# Fitting a minibinder to a CARD domain-containing protein

How can a small helical protein cover an oily surface without burying charges or forcing side chains into spaces too small for them? The site on this CARD domain-containing protein from Scleropages formosus poses that problem, offering leucines, prolines and aromatic rings on helices and neighbouring loops. All structures and binding effects here are computational predictions, with no experimental measurements behind them.

Target sequence: EILRPACLFVEDHMMEIIEKVKQVQPIADELHSEGLISDDEHSKICAPGTSELKMRKLYRSLERGGTSVKTAFYRLLIKHEADLFTDLGKQFCHLTFSQPLVAFI

Starting binder: DEEEEIEREIERLIELLEKYIEEDDLREMIRVMEELIRVLKKFKKKNSGAEYFYYAPMVKVLYKIVVKRIKKKQ

The predicted pose of the binder on its target:
């Protein structure tokens, strides 16, 4: 079975994503327009007064929808929150192996 | 179309790494992970836009998995 690294990213970084994403409505709108969340889910995501509460509702929809909804959310994060992913990409560029990984075999 | 060719190589290496992780093949995990890092760095120099940022967080997740597998074996 093939791993879904986009889904794993969304799952592994839930708290950071909830904290940092401020413009939740555009993402929720696109998920809805793509048929990935229902009218009821969209309303529940958009109703809370803070971005954190909106994101917690959105994560409930991700857990219900599984791989397809999580993968779409990952794509939409990149589209709408590029600065967040720029910072993660910079952190990745600092991956340095003091020894080749092969040495551990 | 060098940029597109590099992107296809990244996708191929991601799929290959996923396979070796599922098989728990540590030697091949490490080999493919190192190649994926090299190719991703090459891609960044050619494309600092959305395509790079689509792949980079996925590769970082895979890197963390490989490192955890290495530590588990020690």
């Amino acid at each position: 079975e093939i791993l879904r690294p986009a889904c794993l990213f969304v799952e592994d970084h839930m708290m950071e994503i909830i904290e940092k994403v401020k413009q939740v409505q555009p993402i929720a709108d696109e998920l809805h327009s793509e048929g990935l969340i229902s009218d009821d889910e969209h309303s529940k995501i958009c109703a809370p007064g803070t971005s954190e509460l909106k994101m917690r509702k959105l994560y409930r929809s991700l857990e219900r929808g599984g791989t397809s909804v999580k993968t779409a959310f990952y794509r939409l994060l990149i589209k709408h929150e590029a600065d967040l992913f720029t910072d993660l990409g910079k952190q990745f560029c600092h991956l340095t192996f003091s020894q080749p990984l092969v040495a551990f075999i | 179309d060098e940029e597109e060719e590099i992107e296809r190589e990244i996708e191929r290496l991601i799929e290959l790494l996923e396979k070796y992780i599922e098989e728990d093949d540590l030697r091949e995990m490490i080999r493919v992970m190192e190649e994926l890092i090299r190719v991703l760095k090459k891609f960044k120099k050619k494309n600092s836009g959305a395509e790079y940022f689509y792949y980079a967080p996925m590769v970082k997740v895979l890197y963390k998995i490989v490192v955890k597998r290495i530590k588990k074996k020690q």

The binder has 74 residues in three helices. The first meets the target's N-terminal end, the second lies against its C-terminal stretch, and the third crosses its helices around F9, Y74 and F85. Each round makes replacements in the working design, the best so far, and is compared with it.

## Round 1: E22K, A56V, Y63H

Together, E22K, A56V and Y63H far outperform the starting binder in silico and are carried forward. On helix 3, V56 packs against target L88 and F92, where alanine only grazed F92. H63 gives up tyrosine's contact with target F97, and K22 loses a hydrogen bond to the target L3 backbone. Added nonpolar contact could explain the gain, but no replacement is tested alone.

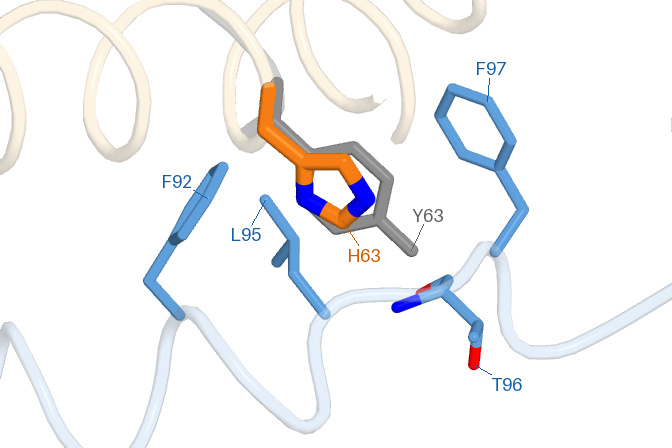
Y63H near target F92, L95, T96 and F97, with the old side chain gray, the new one orange and target residues blue. Here and below, any dashes link polar atoms that lie close in one sampled model; the text counts only contacts that most of the models share.

## Round 2: I30V, Y52R, K72A

Predicted affinity increases with I30V, Y52R and K72A, and all three join the working design. The smaller V30, on helix 2, keeps target L101 and I105 and adds V102. Neither R52 nor A72 touches the target consistently, although binder A50 and F53 gain contacts, so the credit cannot be assigned.

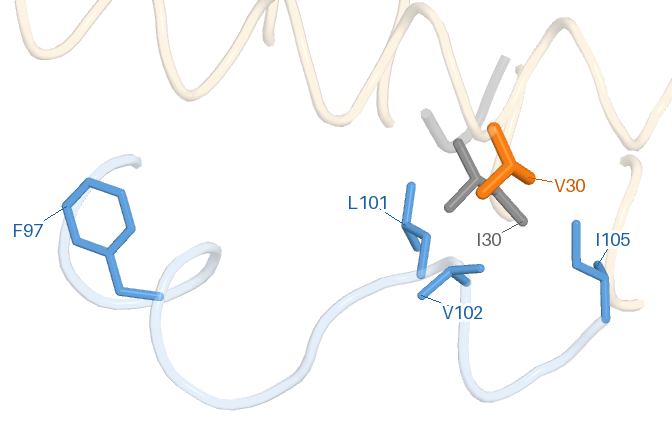
I30V beside target L101, V102 and I105.

## Round 3: E18L, R27Q, E34D

The variant with E18L, R27Q and E34D scores far below the working design and is dropped. No reliable binding arrangement emerges. Binder E18 and R27 made only glancing contacts, whereas E34 hydrogen-bonded to the target L101 backbone. A shorter aspartate might not reach it, though the other replacements could also matter.

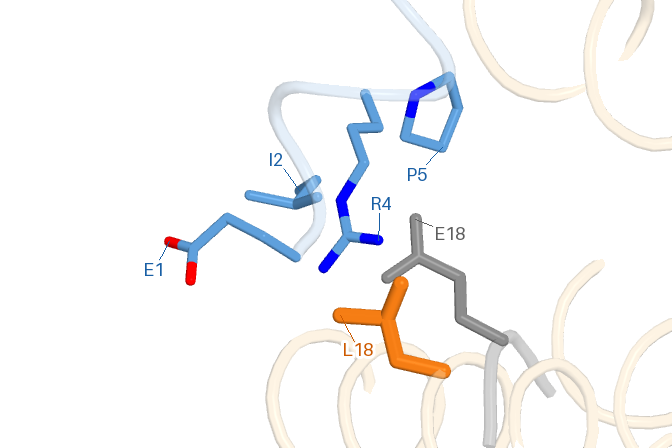
E18L, laid onto the earlier design's pose, near target E1, I2, R4 and P5.

## Round 4: E11R, I37V, Y54A

E11R, I37V and Y54A underperform by a wide margin in silico and are discarded. Binder position 11 stays clear of the target, while V37 trades target T96 for F92 and F97. A54 retains the backbone hydrogen bond to target Y74 but loses the ring's packing against Y74 and I78, a plausible source of the decline.

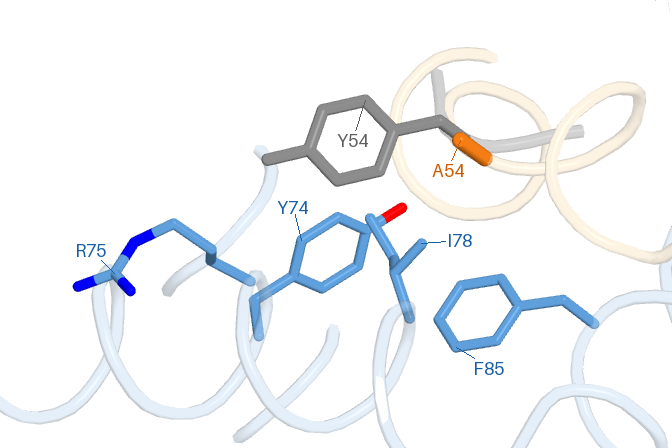
Y54A with target Y74, R75 and I78.

## Round 5: E11L, E34I, M58E

With E11L, E34I and M58E, predicted affinity decreases sharply, and none is kept. The complex cannot be modelled with confidence. Isoleucine at binder position 34 has no polar group for the target L101 backbone, and E58 puts a charge where methionine lay against target P5, A6 and Y74. Either could be costly.

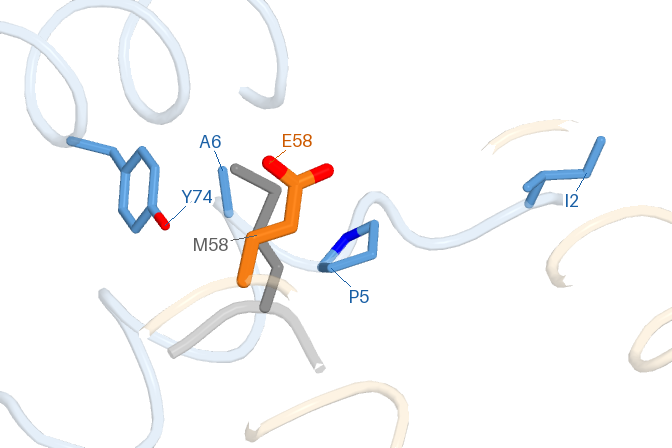
M58E near target P5, A6 and Y74.

## Round 6: L62Y

L62Y scores far below the working design, so leucine stays. This helix 3 residue rests on target P5, and with tyrosine there is no dependable model of the complex. The longer, rigid side chain probably does not fit.

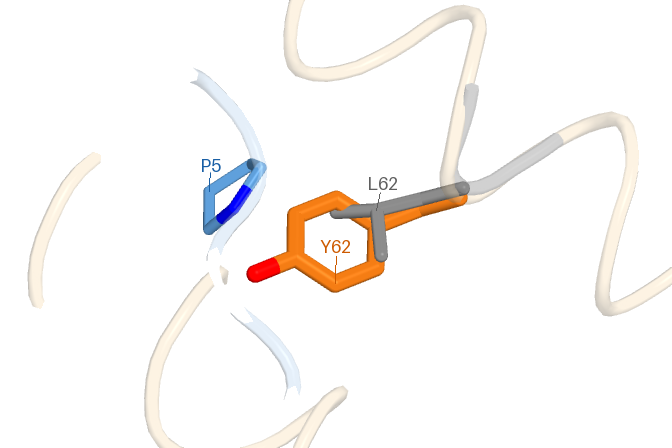
L62Y next to target P5.

## Round 7: P57K

P57K causes a large decrease in predicted affinity and is set aside. The binder's proline nestles among target F9, Y74, F85 and L88, while the lysine variant finds no convincing placement. A long, charged side chain seems poorly suited to this largely aromatic hollow.

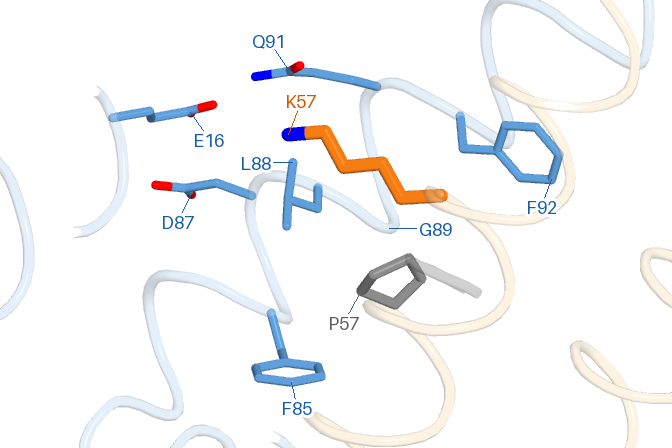
P57K, laid onto the earlier design's pose, near target F85, L88 and F92.

## Round 8: E34A

E34A underperforms in silico and is not retained. Alanine touches target F97 but gives up glutamate's packing on P100 and L101 and its hydrogen bond to the L101 backbone. Binder L26 also leaves target I105, suggesting a looser hold on this stretch.

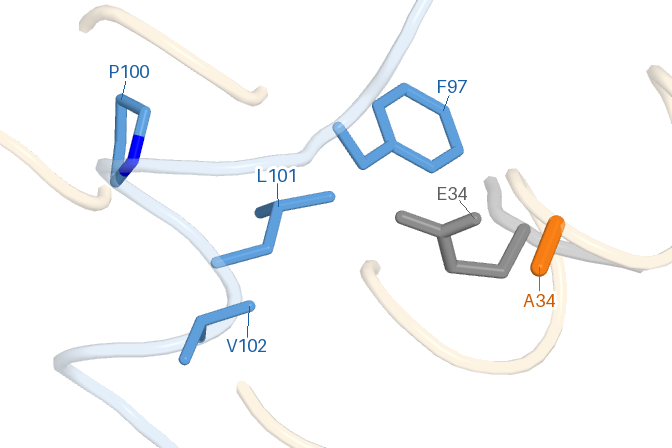
E34A among target F97, P100 and L101.

## Round 9: E34N

E34N scores above the working design and is adopted. Asparagine preserves both the packing on target P100 and L101 and the backbone hydrogen bond, so neither glutamate's charge nor its full length is required. A neutral amide may be cheaper to bury, although contacts also shift elsewhere, with binder L40 reaching target F97.

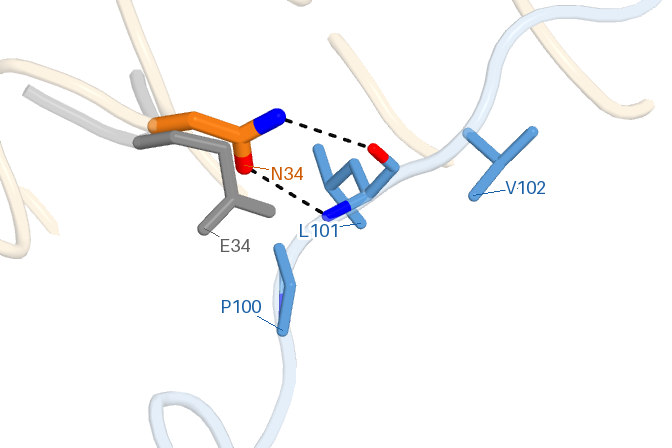
E34N beside target P100, L101 and V102.

## Round 10: E18M, V59I, I65F

Predicted affinity decreases steeply for E18M, V59I and I65F, which are left behind. M18 adds target P5 to its L3 contact, I59 moves from target F97 to F92, and F65 loses isoleucine's slight contact with target L3 and L8. These modest changes do not clearly explain so large a drop.

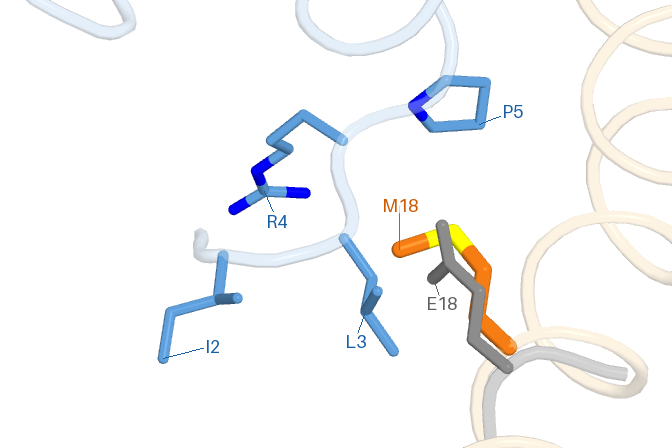
E18M near target L3, R4 and P5.

## Round 11: K60I

K60I outperforms the working design in silico and is carried forward. Lysine lay against target F92 and T96, whereas isoleucine packs on L88 and F92, where an uncharged, branched side chain plausibly fits better. The whole binder also shifts: I37 moves from target F97 to F92 and T96, and N34 stops packing on target L101.

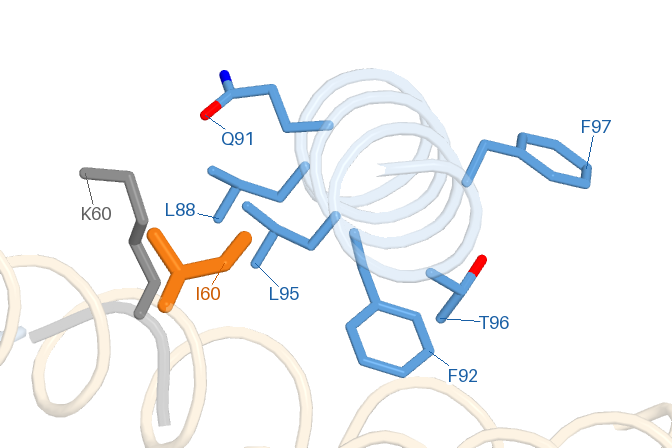
K60I with target L88, F92 and T96.

## Round 12: V61A

V61A scores far below the working design and is rejected. Valine, on helix 3, packs against target L8 and F9, but alanine makes no lasting contact. Removing those two methyl groups probably leaves a gap in the interface.

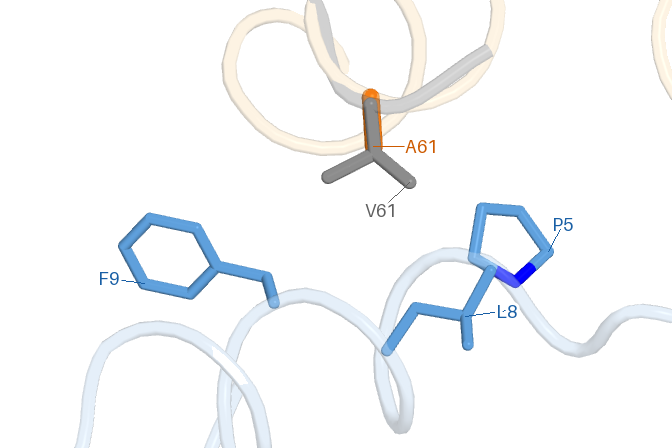
V61A facing target P5, L8 and F9.

## Round 13: E15R, E18Q, I65R

The combination of E15R, E18Q and I65R decreases predicted affinity and is not kept. R15 brushes target I2, and Q18 hydrogen-bonds to the target E1 backbone and packs on P5. However, binder positions 18, 21 and 65 all lose target L3, and uncovering that leucine may outweigh the new contacts.

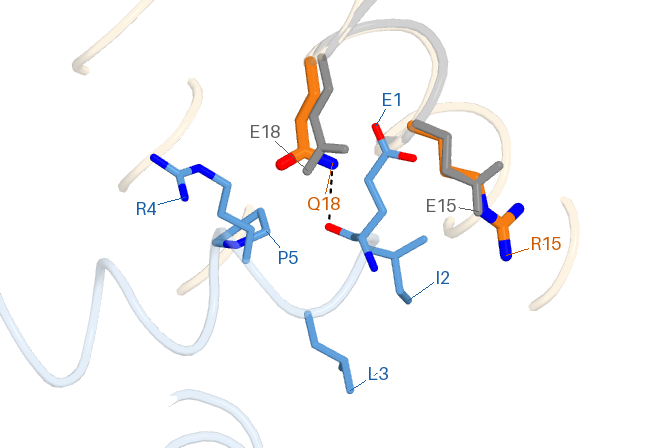
E18Q and E15R along target E1, I2, L3 and P5.

## Round 14: M58F

M58F underperforms heavily in silico, and methionine remains. No credible complex is predicted. Phenylalanine is also nonpolar, so shape is the likely problem: methionine can bend between target P5, A6 and Y74 as a rigid ring cannot.

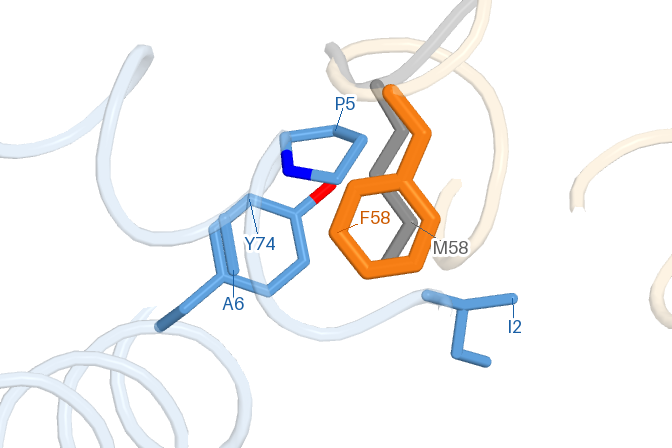
M58F among target P5, A6 and Y74.

## Round 15: A50G

A50G brings a large decrease in predicted affinity and is discarded. Glycine loses alanine's contact with target I78, and binder F53 comes away from target F85 and T86. Glycine's flexibility may also unsettle this end of helix 3.

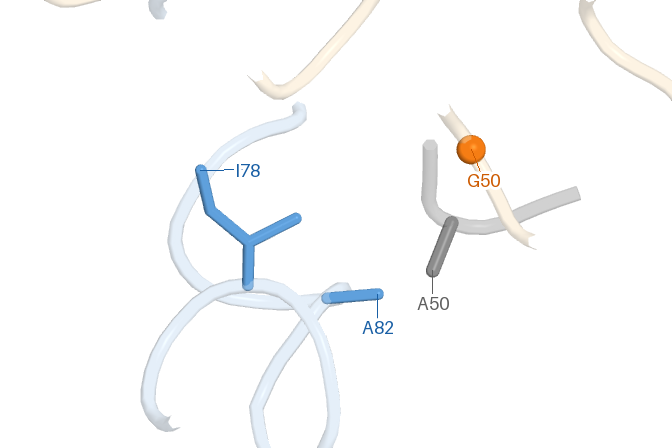
A50G near target I78 and A82.

## Round 16: E18D, L26G, P57E

Combined, E18D, L26G and P57E score far below the working design and are dropped. The binder's placement becomes uncertain. E18 had packed on target L3, and L26 had only skimmed target I105. As in round 7, a charge replaces the binder's proline in the aromatic hollow, a likely but unisolated cause.

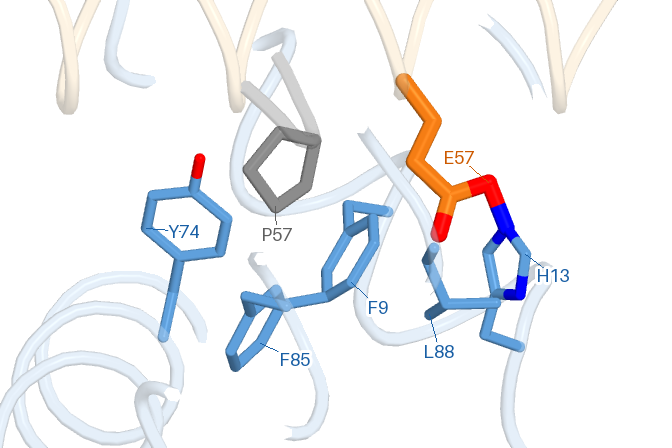
P57E amid target F9, Y74, F85 and L88.

## Round 17: E18Q, L40F, Y54H

E18Q, L40F and Y54H greatly underperform in silico, leaving the working design unchanged. Q18 loses target L3, while F40 keeps target F92 and adds C93. H54 retains the backbone hydrogen bond to target Y74 but packs on I78 instead of Y74 and R75. Lost packing at either end could contribute.

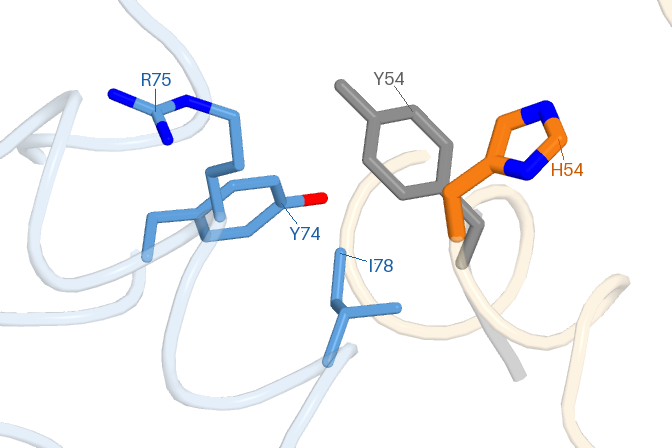
Y54H beside target Y74, R75 and I78.

## Round 18: Y54F

Y54F scores about level with the working design, which keeps its tyrosine. Phenylalanine maintains the packing and backbone hydrogen bond with target Y74, though not the R75 contact, so the hydroxyl appears dispensable. Helix 1 meanwhile exchanges target L3 for E1 and I2.

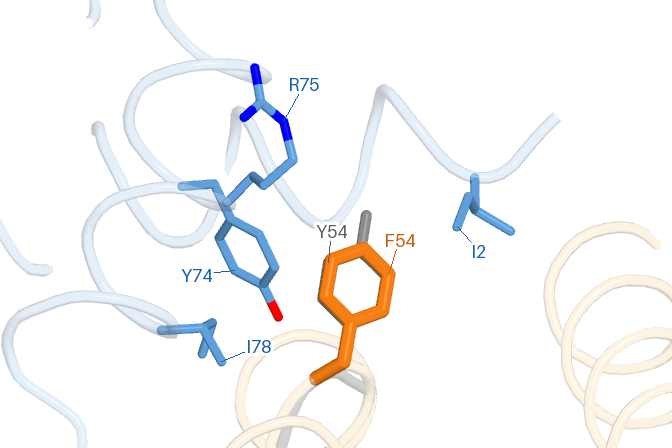
Y54F with target Y74, R75 and I78.

## Round 19: K41I, Y54W, H63G

Predicted affinity decreases markedly with K41I, Y54W and H63G, and they are not adopted. The modelling yields no trustworthy complex. Binder K41 had packed on target T96, and H63 on target L95 and L101. Glycine removes the latter side chain, and tryptophan may crowd target Y74, but their effects cannot be separated.

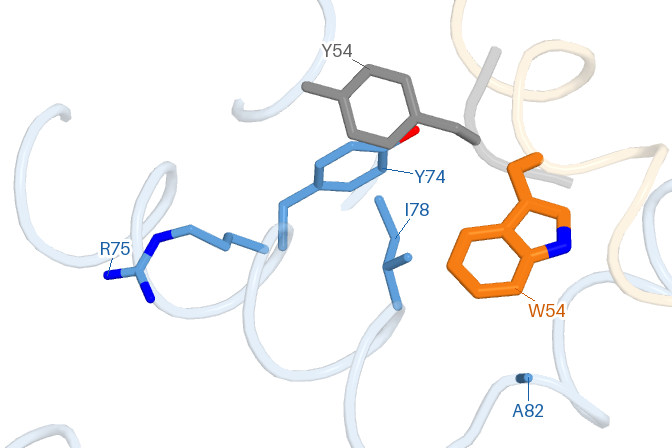
Y54W near target Y74, R75 and I78.

## What this target wants from a binder

The best design is the one from round 11, carrying E22K, I30V, E34N, Y52R, A56V, K60I, Y63H and K72A. It far outperforms the start in silico, and its interface is predicted with confidence.

Final binder: DEEEEIEREIERLIELLEKYIKEDDLREMVRVMNELIRVLKKFKKKNSGAERFYYVPMVIVLHKIVVKRIKAKQ

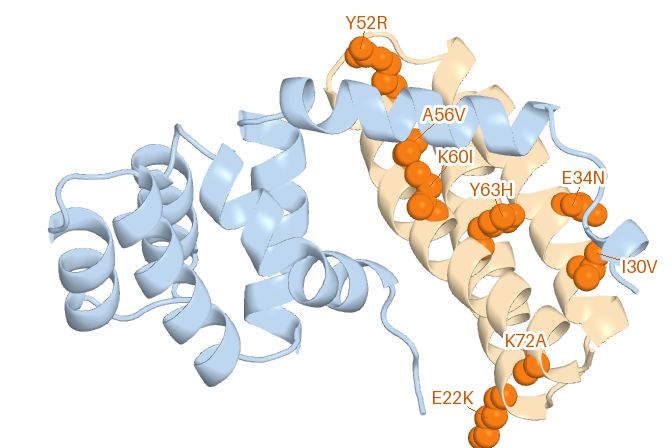
The whole final complex, with the target pale blue, the binder pale orange and side chains that differ from the start as orange spheres.

The predictions favor a closely fitted, nonpolar face on binder helix 3. That means compact P57 in the hollow around target F9, Y74 and F85, flexible M58 and aliphatic L62 against target P5, and V61 against target L8 and F9. They also favor alanine over glycine at binder position 50, tyrosine or phenylalanine at 54, and isoleucine over lysine at 60, beside target L88 and F92.

On helix 2, V30 and M33 cover target L101, while I37 and L40 meet target F92. Asparagine is the preferred residue tried at binder position 34, although its hydrogen bond is not among the final model's contacts. Binder E18, I21 and I65 cover target L3, and K22 forms a salt bridge with target E1, but none of these is tested alone.

Above all, the predictions argue against charge at binder position 57, aromatic rings at 58 or 62, and trimming the side chains at 50 or 61. Being nonpolar appears insufficient here: each side chain also needs the size and shape to fill its space.